User: The target is the chromosomal replication initiator DnaA C-terminal domain-containing protein from Mesorhizobium sp. Pch-S.

Target sequence: MEPHRFCPFEGAGMSFVTPASQIIAGARPIVIPRTEAQQIIADVAHEHGVTYAEVLSASRARKLVVARYDAMAAVYRAKPQLSLMQMGKMFRRDPKTVWHGLMRRGLK

Starting minibinder sequence: GPLSKEDERKLQEIEDLIVEMQNEYFIAVEKGKSLSDEFVKRLERAKKLIKKMKDKKIAAEKQEKVDRLDVALEKLRAAFQ

Co-folded model of the target and the binder:
Amino acid sequence: MEPHRFCPFEGAGMSFVTPASQIIAGARPIVIPRTEAQQIIADVAHEHGVTYAEVLSASRARKLVVARYDAMAAVYRAKPQLSLMQMGKMFRRDPKTVWHGLMRRGLK
Amino acid sequence: GPLSKEDERKLQEIEDLIVEMQNEYFIAVEKGKSLSDEFVKRLERAKKLIKKMKDKKIAAEKQEKVDRLDVALEKLRAAFQ
């Protein structure tokens, strides 16, 4: 959306290696935007009151399984050209699990 | 023209590496955590594969895919450093 006062130029980086938490939290010379699919996953997670990390996690908690399958469905609706293998990589799941989630939502 | 089966496998591997690195990056941002040594290993692997793919004569549509993956990879490299 609106970057802080940061332009998308690479430039002012330090030659010294900085811990990732400092790169993410402190200096903002470069922001990696989510892809459309990744933003959809984040949006669905938010709607369910869970985090992006929780949707991608191995947890089988009922709330997370529901959110995860809804996110799979939303990504598929927006980008039906994605293969089950590509979607599996996005969700850290094998393609059979993605197929099952889409079946549960009537999309396969 | 069509890529060899080996070249298609390399493109798929590059894509998979980038997706996994993006996932780690966004989780790290969300949790305020450092990127792992595995991120660096994936970055180095993807850079090697991209270089090999850029040296090949391939159809324009596949070259565009290689270029998009290279851009995504460069953003991940820059965010790490």

Expert: All structures and binding outcomes here are computed predictions, with no experimental measurement behind them.

User: What is the verdict on changing the binder's phenylalanine 26 to leucine?

Expert: Strongly detrimental to predicted binding. Phe26, on helix 1, lies against the target's Ile32, Pro33, Arg34, Gln38 and Tyr52. With leucine, no reliable pose emerges, which suggests that a smaller, branched side chain cannot cover this broad patch. The starting design remains the template, the design each step builds on.

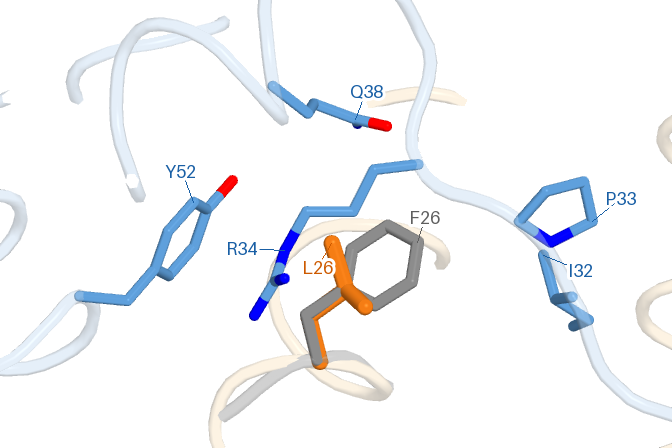
Phenylalanine 26 (gray) to leucine (orange), overlaid on the template's pose, with target Ile32, Pro33, Arg34, Gln38 and Tyr52 in blue. The close-ups each come from a single predicted structure, whose polar contacts are dashed; some don't hold up in repeat predictions, and the text doesn't count them.

User: Is glutamine 22 to arginine likely to make the binder stickier?

Expert: No, predicted binding is about the same, so the template stays. Gln22, on helix 1, rests against the target's Gln38 and hydrogen-bonds to it. Arginine keeps that bond and adds one to the target's Pro33 backbone. As the pose shifts, binder Asp16 gains a salt bridge to target Lys89, but binder Phe26 leaves target Tyr52, so gains and losses may cancel.

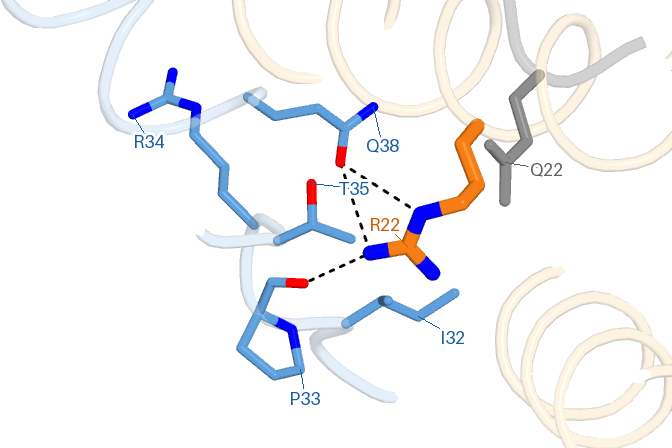
Glutamine 22 to arginine, near target Pro33 and Gln38.

User: How does phenylalanine 26 to methionine rate for affinity?

Expert: Strongly negative in the prediction, and it is dropped. The binder again has no dependable placement. Methionine is hydrophobic and flexible, yet fares like leucine, so the patch around target Ile32 and Tyr52 probably prefers a flat aromatic ring.

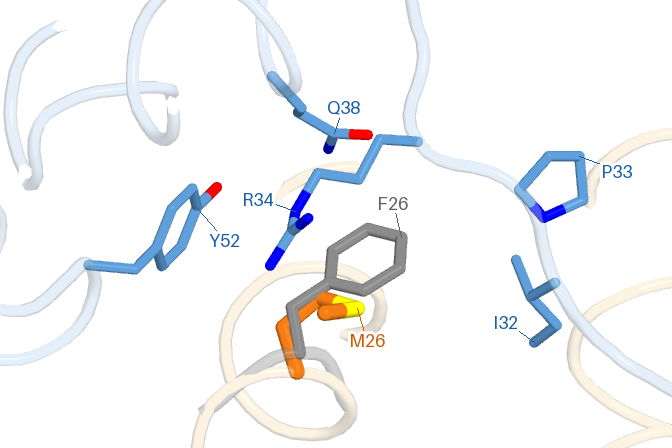
Phenylalanine 26 to methionine, overlaid beside target Ile32, Pro33, Arg34, Gln38 and Tyr52.

User: How would you categorise tyrosine 25 to phenylalanine?

Expert: Predicted to be sharply affinity-reducing, leaving the template unchanged. Tyr25, on helix 1, leans on the target's Ile32, and removing just its hydroxyl leaves no trustworthy pose. That packing contact alone does not explain so large an effect.

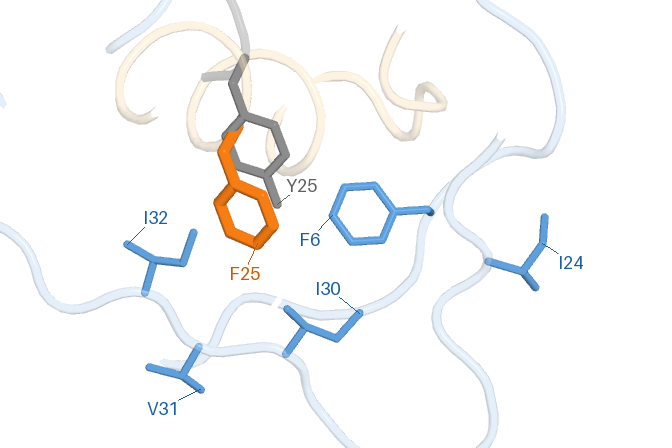
Tyrosine 25 to phenylalanine, with target Ile30, Val31 and Ile32.

User: Your verdict on glutamate 30 to isoleucine?

Expert: Highly detrimental, as modelled, and not kept. Glu30, on helix 1, sits against the target's Thr51 and Tyr52 and hydrogen-bonds to the backbone of Tyr52 and Ala53. An isoleucine side chain cannot accept such bonds, which may be why no convincing complex appears.

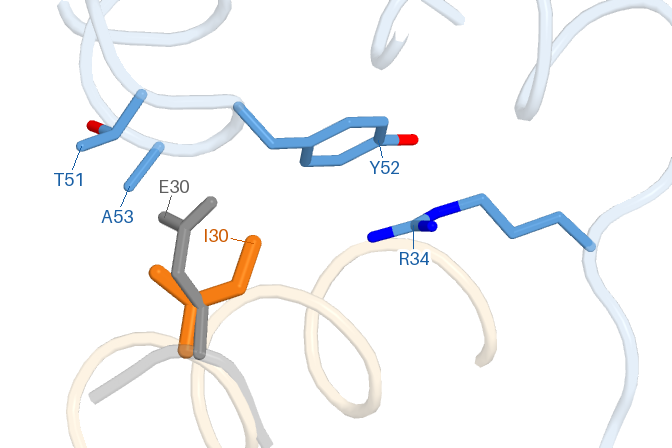
Glutamate 30 to isoleucine, overlaid beside target Thr51, Tyr52 and Ala53.

User: Would alanine 79 to phenylalanine make the binder stickier?

Expert: No, it is predicted to be far less sticky, so alanine stays. Ala79, on helix 3, sets its methyl group against the target's Ile32. The variant cannot be placed with confidence, perhaps because a ring needs more room than this spot offers.

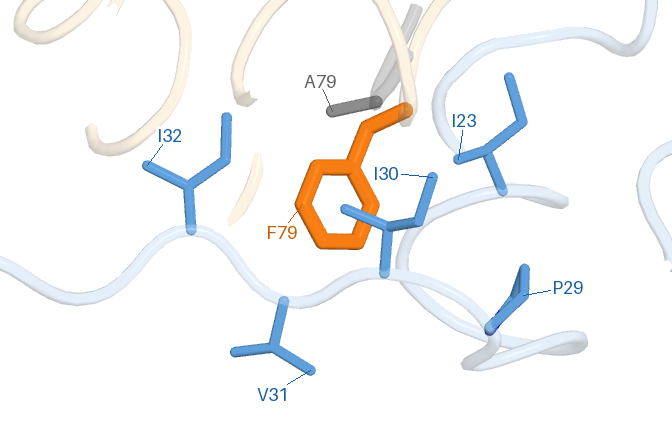
Alanine 79 to phenylalanine, overlaid beside target Ile30, Val31 and Ile32.

User: Rate alanine 72 to glutamate together with lysine 75 to leucine.

Expert: Positive for predicted affinity, and both substitutions enter the template. Both lie on helix 3, where position 72 has no steady target contact before or after. Lys75 grazes the target's Ile32, while Leu75, in a shifted pose, grazes both Ile30 and Ile32. Leucine plausibly suits these nonpolar neighbours better than a charge does, but neither substitution can be credited alone.

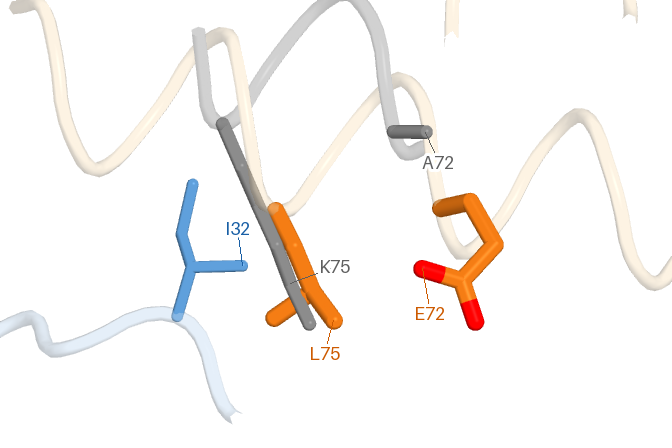
Alanine 72 to glutamate and lysine 75 to leucine, with target Ile32.

User: Categorise phenylalanine 26 to leucine plus glutamate 30 to arginine.

Expert: Strongly affinity-reducing in the prediction, so neither is kept. No reliable pose remains. Besides losing the Phe26 ring, the binder reverses the charge of Glu30, which in this template hydrogen-bonds to the target's Thr51 and the backbone of Tyr52 and Ala53. Arginine's side chain donates hydrogen bonds where glutamate's accepts them, though its share of the loss is unclear.

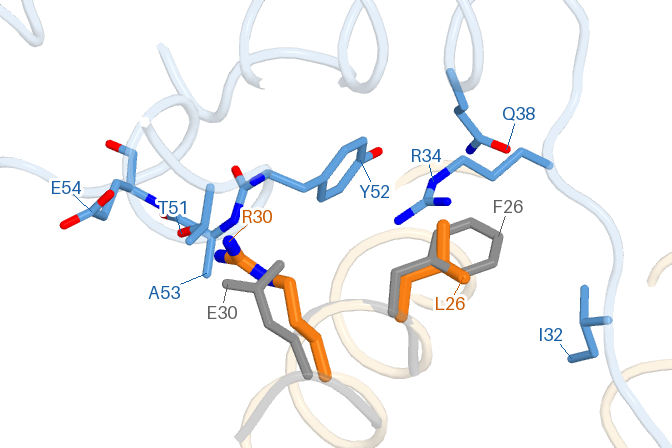
Phenylalanine 26 to leucine and glutamate 30 to arginine, overlaid beside target Ile32, Thr51, Tyr52 and Ala53.

User: And the verdict on phenylalanine 26 to leucine with aspartate 37 to glutamate?

Expert: Very detrimental to computed binding, and the template stands. Binder Asp37, on helix 2, has no lasting contact with the target, and the variant has no credible pose. Losing the ring against target Ile32 and Tyr52 is probably enough, as in the first step.

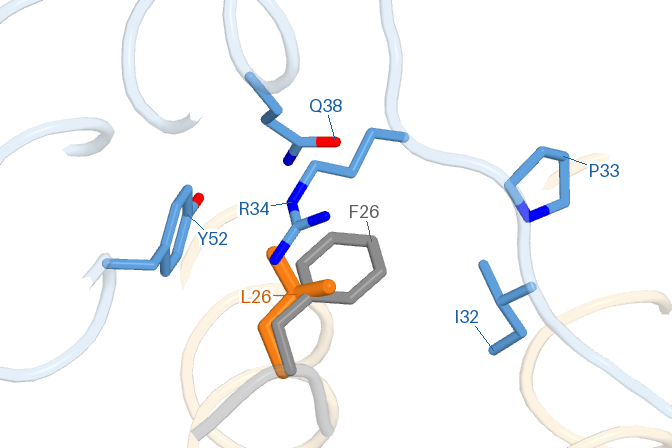
Phenylalanine 26 to leucine, overlaid beside target Ile32, Pro33, Arg34, Gln38 and Tyr52.

User: Is the binder likely to be stickier with glutamate 24 to aspartate and valine 29 to leucine?

Expert: No, binding is expected to be about unchanged, and this helix 1 pair is not adopted. Glu24 only brushes the target's Arg92, whereas Asp24 forms a salt bridge with it. The pose moves, and binder Glu20 gains a backbone hydrogen bond with that arginine. Neither residue at position 29 holds a steady contact. The new polar bonds may barely repay the cost of displacing water.

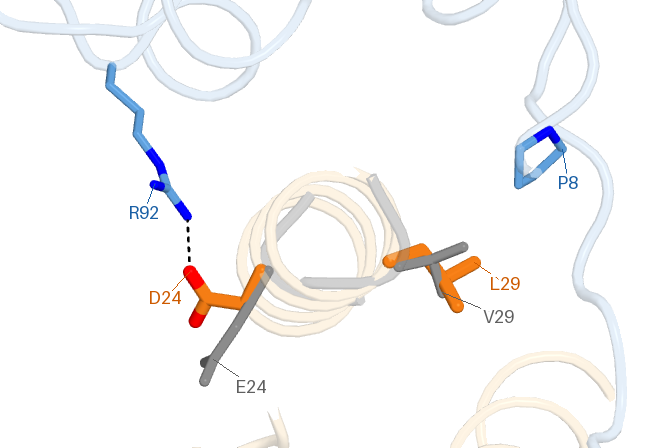
Glutamate 24 to aspartate and valine 29 to leucine, in the variant's pose, with target Pro8 and Arg92.

User: How do you rate tyrosine 25 to phenylalanine with alanine 78 to proline?

Expert: Strongly negative for modelled affinity, and both are discarded. In this template, Tyr25 lies against the target's Ile32 and hydrogen-bonds to its backbone, while binder Ala78 meets target Ile30. The variant has no dependable pose. Phenylalanine cannot make that bond, and proline may distort helix 3, so either could contribute.

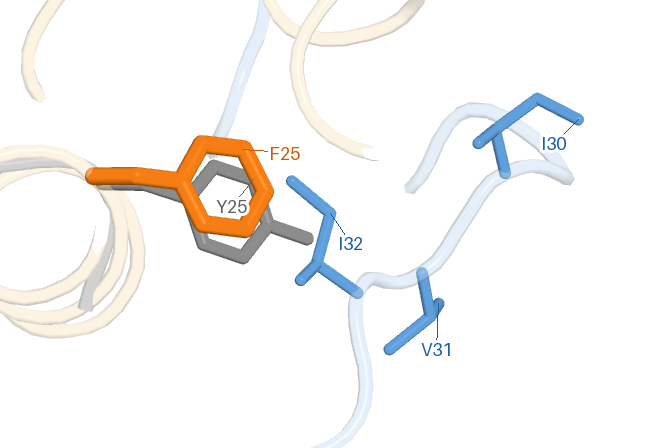
Tyrosine 25 to phenylalanine, overlaid beside target Ile30, Val31 and Ile32.

User: Which category fits valine 71 to alanine?

Expert: Affinity-enhancing, by prediction, and it joins the template. Neither side chain at this helix 3 position makes steady contact with the target, but the pose shifts. Binder Glu20 gains a salt bridge to target Lys89, and binder Tyr25 a hydrogen bond to the target's Ile30 backbone. Meanwhile, binder Phe26 leaves target Gln38, and binder Glu30 loses its bond to the target's Tyr52 backbone. The benefit seems indirect, perhaps arising from how the helices settle together.

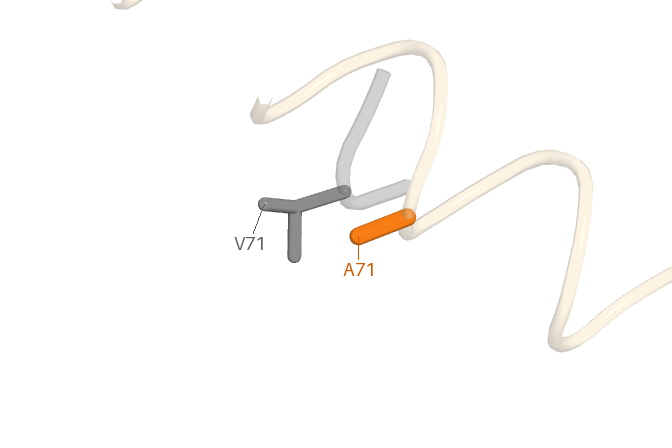
Valine 71 to alanine, with no target residue near enough to be drawn.

User: What is the verdict on glutamine 12 to asparagine?

Expert: Neutral for predicted binding, so the template keeps glutamine. Gln12, on helix 1, just reaches the target's Gln86, and the shorter asparagine loses that touch. Elsewhere, binder Leu75 settles against target Ile32. The contact at position 12 appears to matter little.

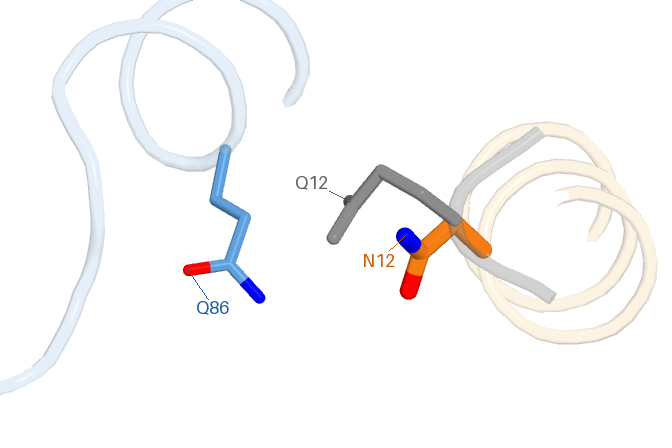
Glutamine 12 to asparagine, with target Gln86.

User: Would glutamine 22 to asparagine plus alanine 79 to isoleucine make it stickier?

Expert: No, the prediction is much less sticky, and neither is retained. Asn22 only skims the target's Gln38, losing the hydrogen bond, while Ile79 contacts target Ile30 and Ile32 as alanine does. In the altered pose, binder Tyr25 switches its backbone partner from Ile30 to Ile32, binder Phe26 trades target Tyr52 for Gln38, and binder Glu20 trades target Lys89 for Arg92. Shorter reach at 22, extra bulk at 79, or both could be responsible.

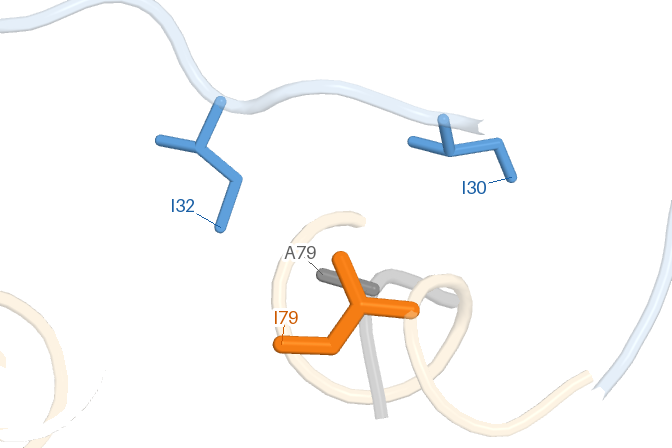
Alanine 79 to isoleucine, in the variant's pose, with target Ile30 and Ile32.

User: Rate valine 40 to alanine with leucine 75 to alanine.

Expert: Negative for expected affinity, so the template holds. Position 40, on helix 2, has no steady target contact either way. Leu75 lightly touches the target's Ile30, Ile32 and Pro33, whereas alanine brushes only Ile32. The binder shifts and, among other changes, its Tyr25 and Glu30 lose their hydrogen bonds to target Ile30 and Thr51, respectively. This fits a useful role for leucine, though Ala40 might also loosen the binder's fold.

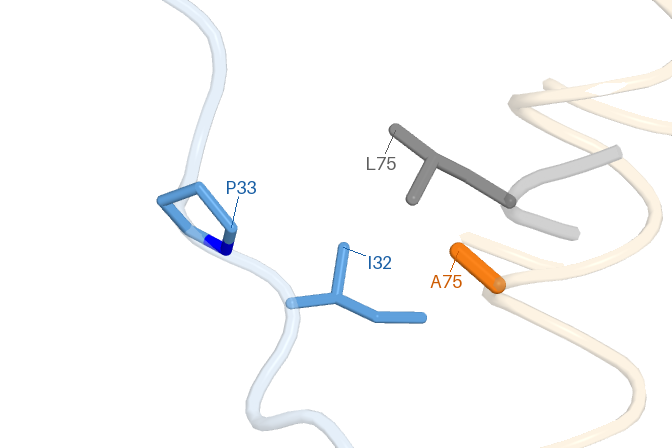
Leucine 75 to alanine, with target Ile32 and Pro33.

User: How would you categorise tyrosine 25 to phenylalanine on the current template?

Expert: Strongly affinity-reducing, as computed, so tyrosine stays. The ring still rests on the target's Ile32, but the hydrogen bond to the Ile30 backbone disappears. With the pose displaced, binder Val19 leaves target Lys89 and binder Glu30 leaves target Thr51, although binder Asn23 gains a bond to target Gln38. The hydroxyl may help hold the whole helix in register.

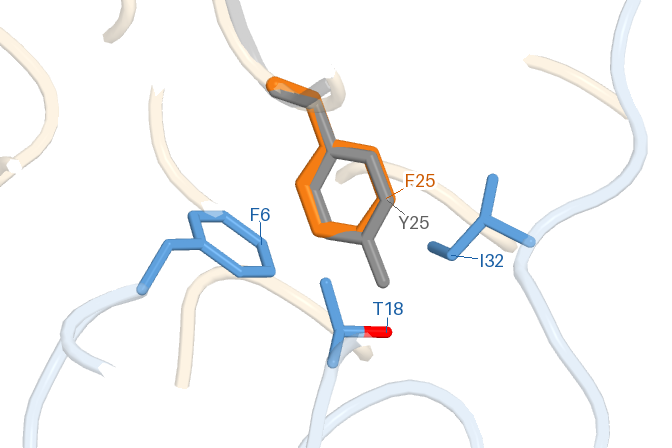
Tyrosine 25 to phenylalanine, in the variant's pose, with target Phe6, Thr18 and Ile32.

User: Your verdict on alanine 79 to glycine?

Expert: Severely detrimental to predicted binding, and not carried forward. Ala79 nestles against the target's Ile30 and Ile32, while glycine scarcely reaches Ile32. As the interface rearranges, binder Tyr25 loses its bond to target Ile30, and binder Asn23 moves its bond from the backbone of target Met90 to that of Lys89. Glycine probably costs both packing and helix stability.

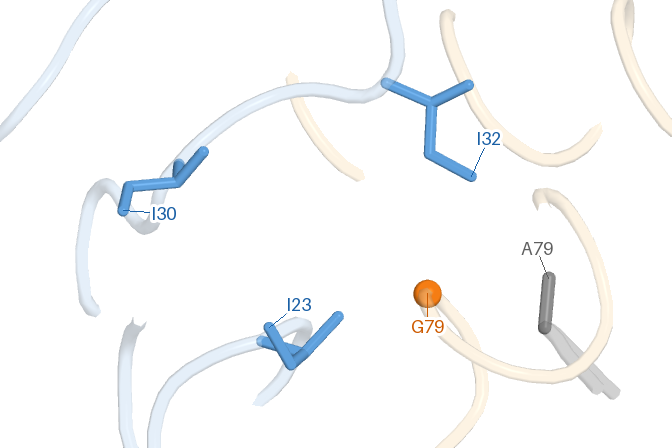
Alanine 79 to glycine, with target Ile23, Ile30 and Ile32.

User: Which design is best overall?

Expert: The template carrying valine 71 to alanine, alanine 72 to glutamate and lysine 75 to leucine. Its interface is confidently modelled, and its predicted binding is far better than the starting design's.

Final sequence: GPLSKEDERKLQEIEDLIVEMQNEYFIAVEKGKSLSDEFVKRLERAKKLIKKMKDKKIAAEKQEKVDRLDAELELLRAAFQ

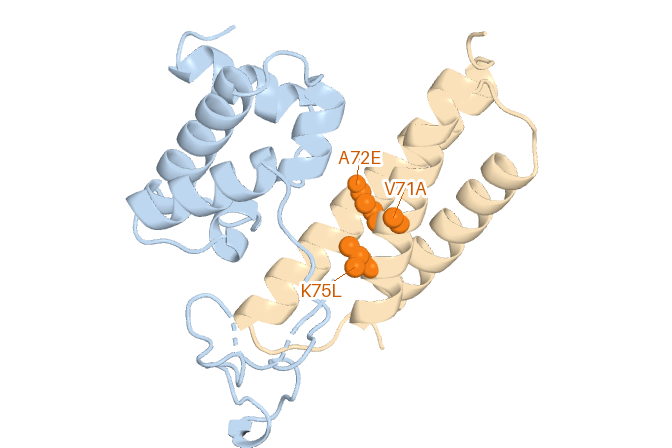
The final complex, with the target pale blue, the binder pale orange and the substituted side chains as orange spheres.

User: What does this target want from a binder?

Expert: The predictions favor three anchors on helix 1: an aromatic Phe26 against target Ile32, Pro33, Arg34 and Tyr52; Tyr25, with its hydroxyl available to the target's loop backbone around Ile30; and Glu30, accepting hydrogen bonds around target Thr51 and Ala53. Position 22 seems to need a polar side chain long enough to reach target Gln38. The binder's Asp16, Val19, Glu20, Asn23 and Ile27 also line the interface, though no step varies them.

On helix 3, they favor alanine at 79, and possibly 78, against target Ile30 and Ile32, supported by alanine at 71 and the pairing of Glu72 with Leu75. They argue against nonaromatic replacements at 26, removing the hydroxyl at 25 or the carboxylate at 30, and either bulk or glycine at 79.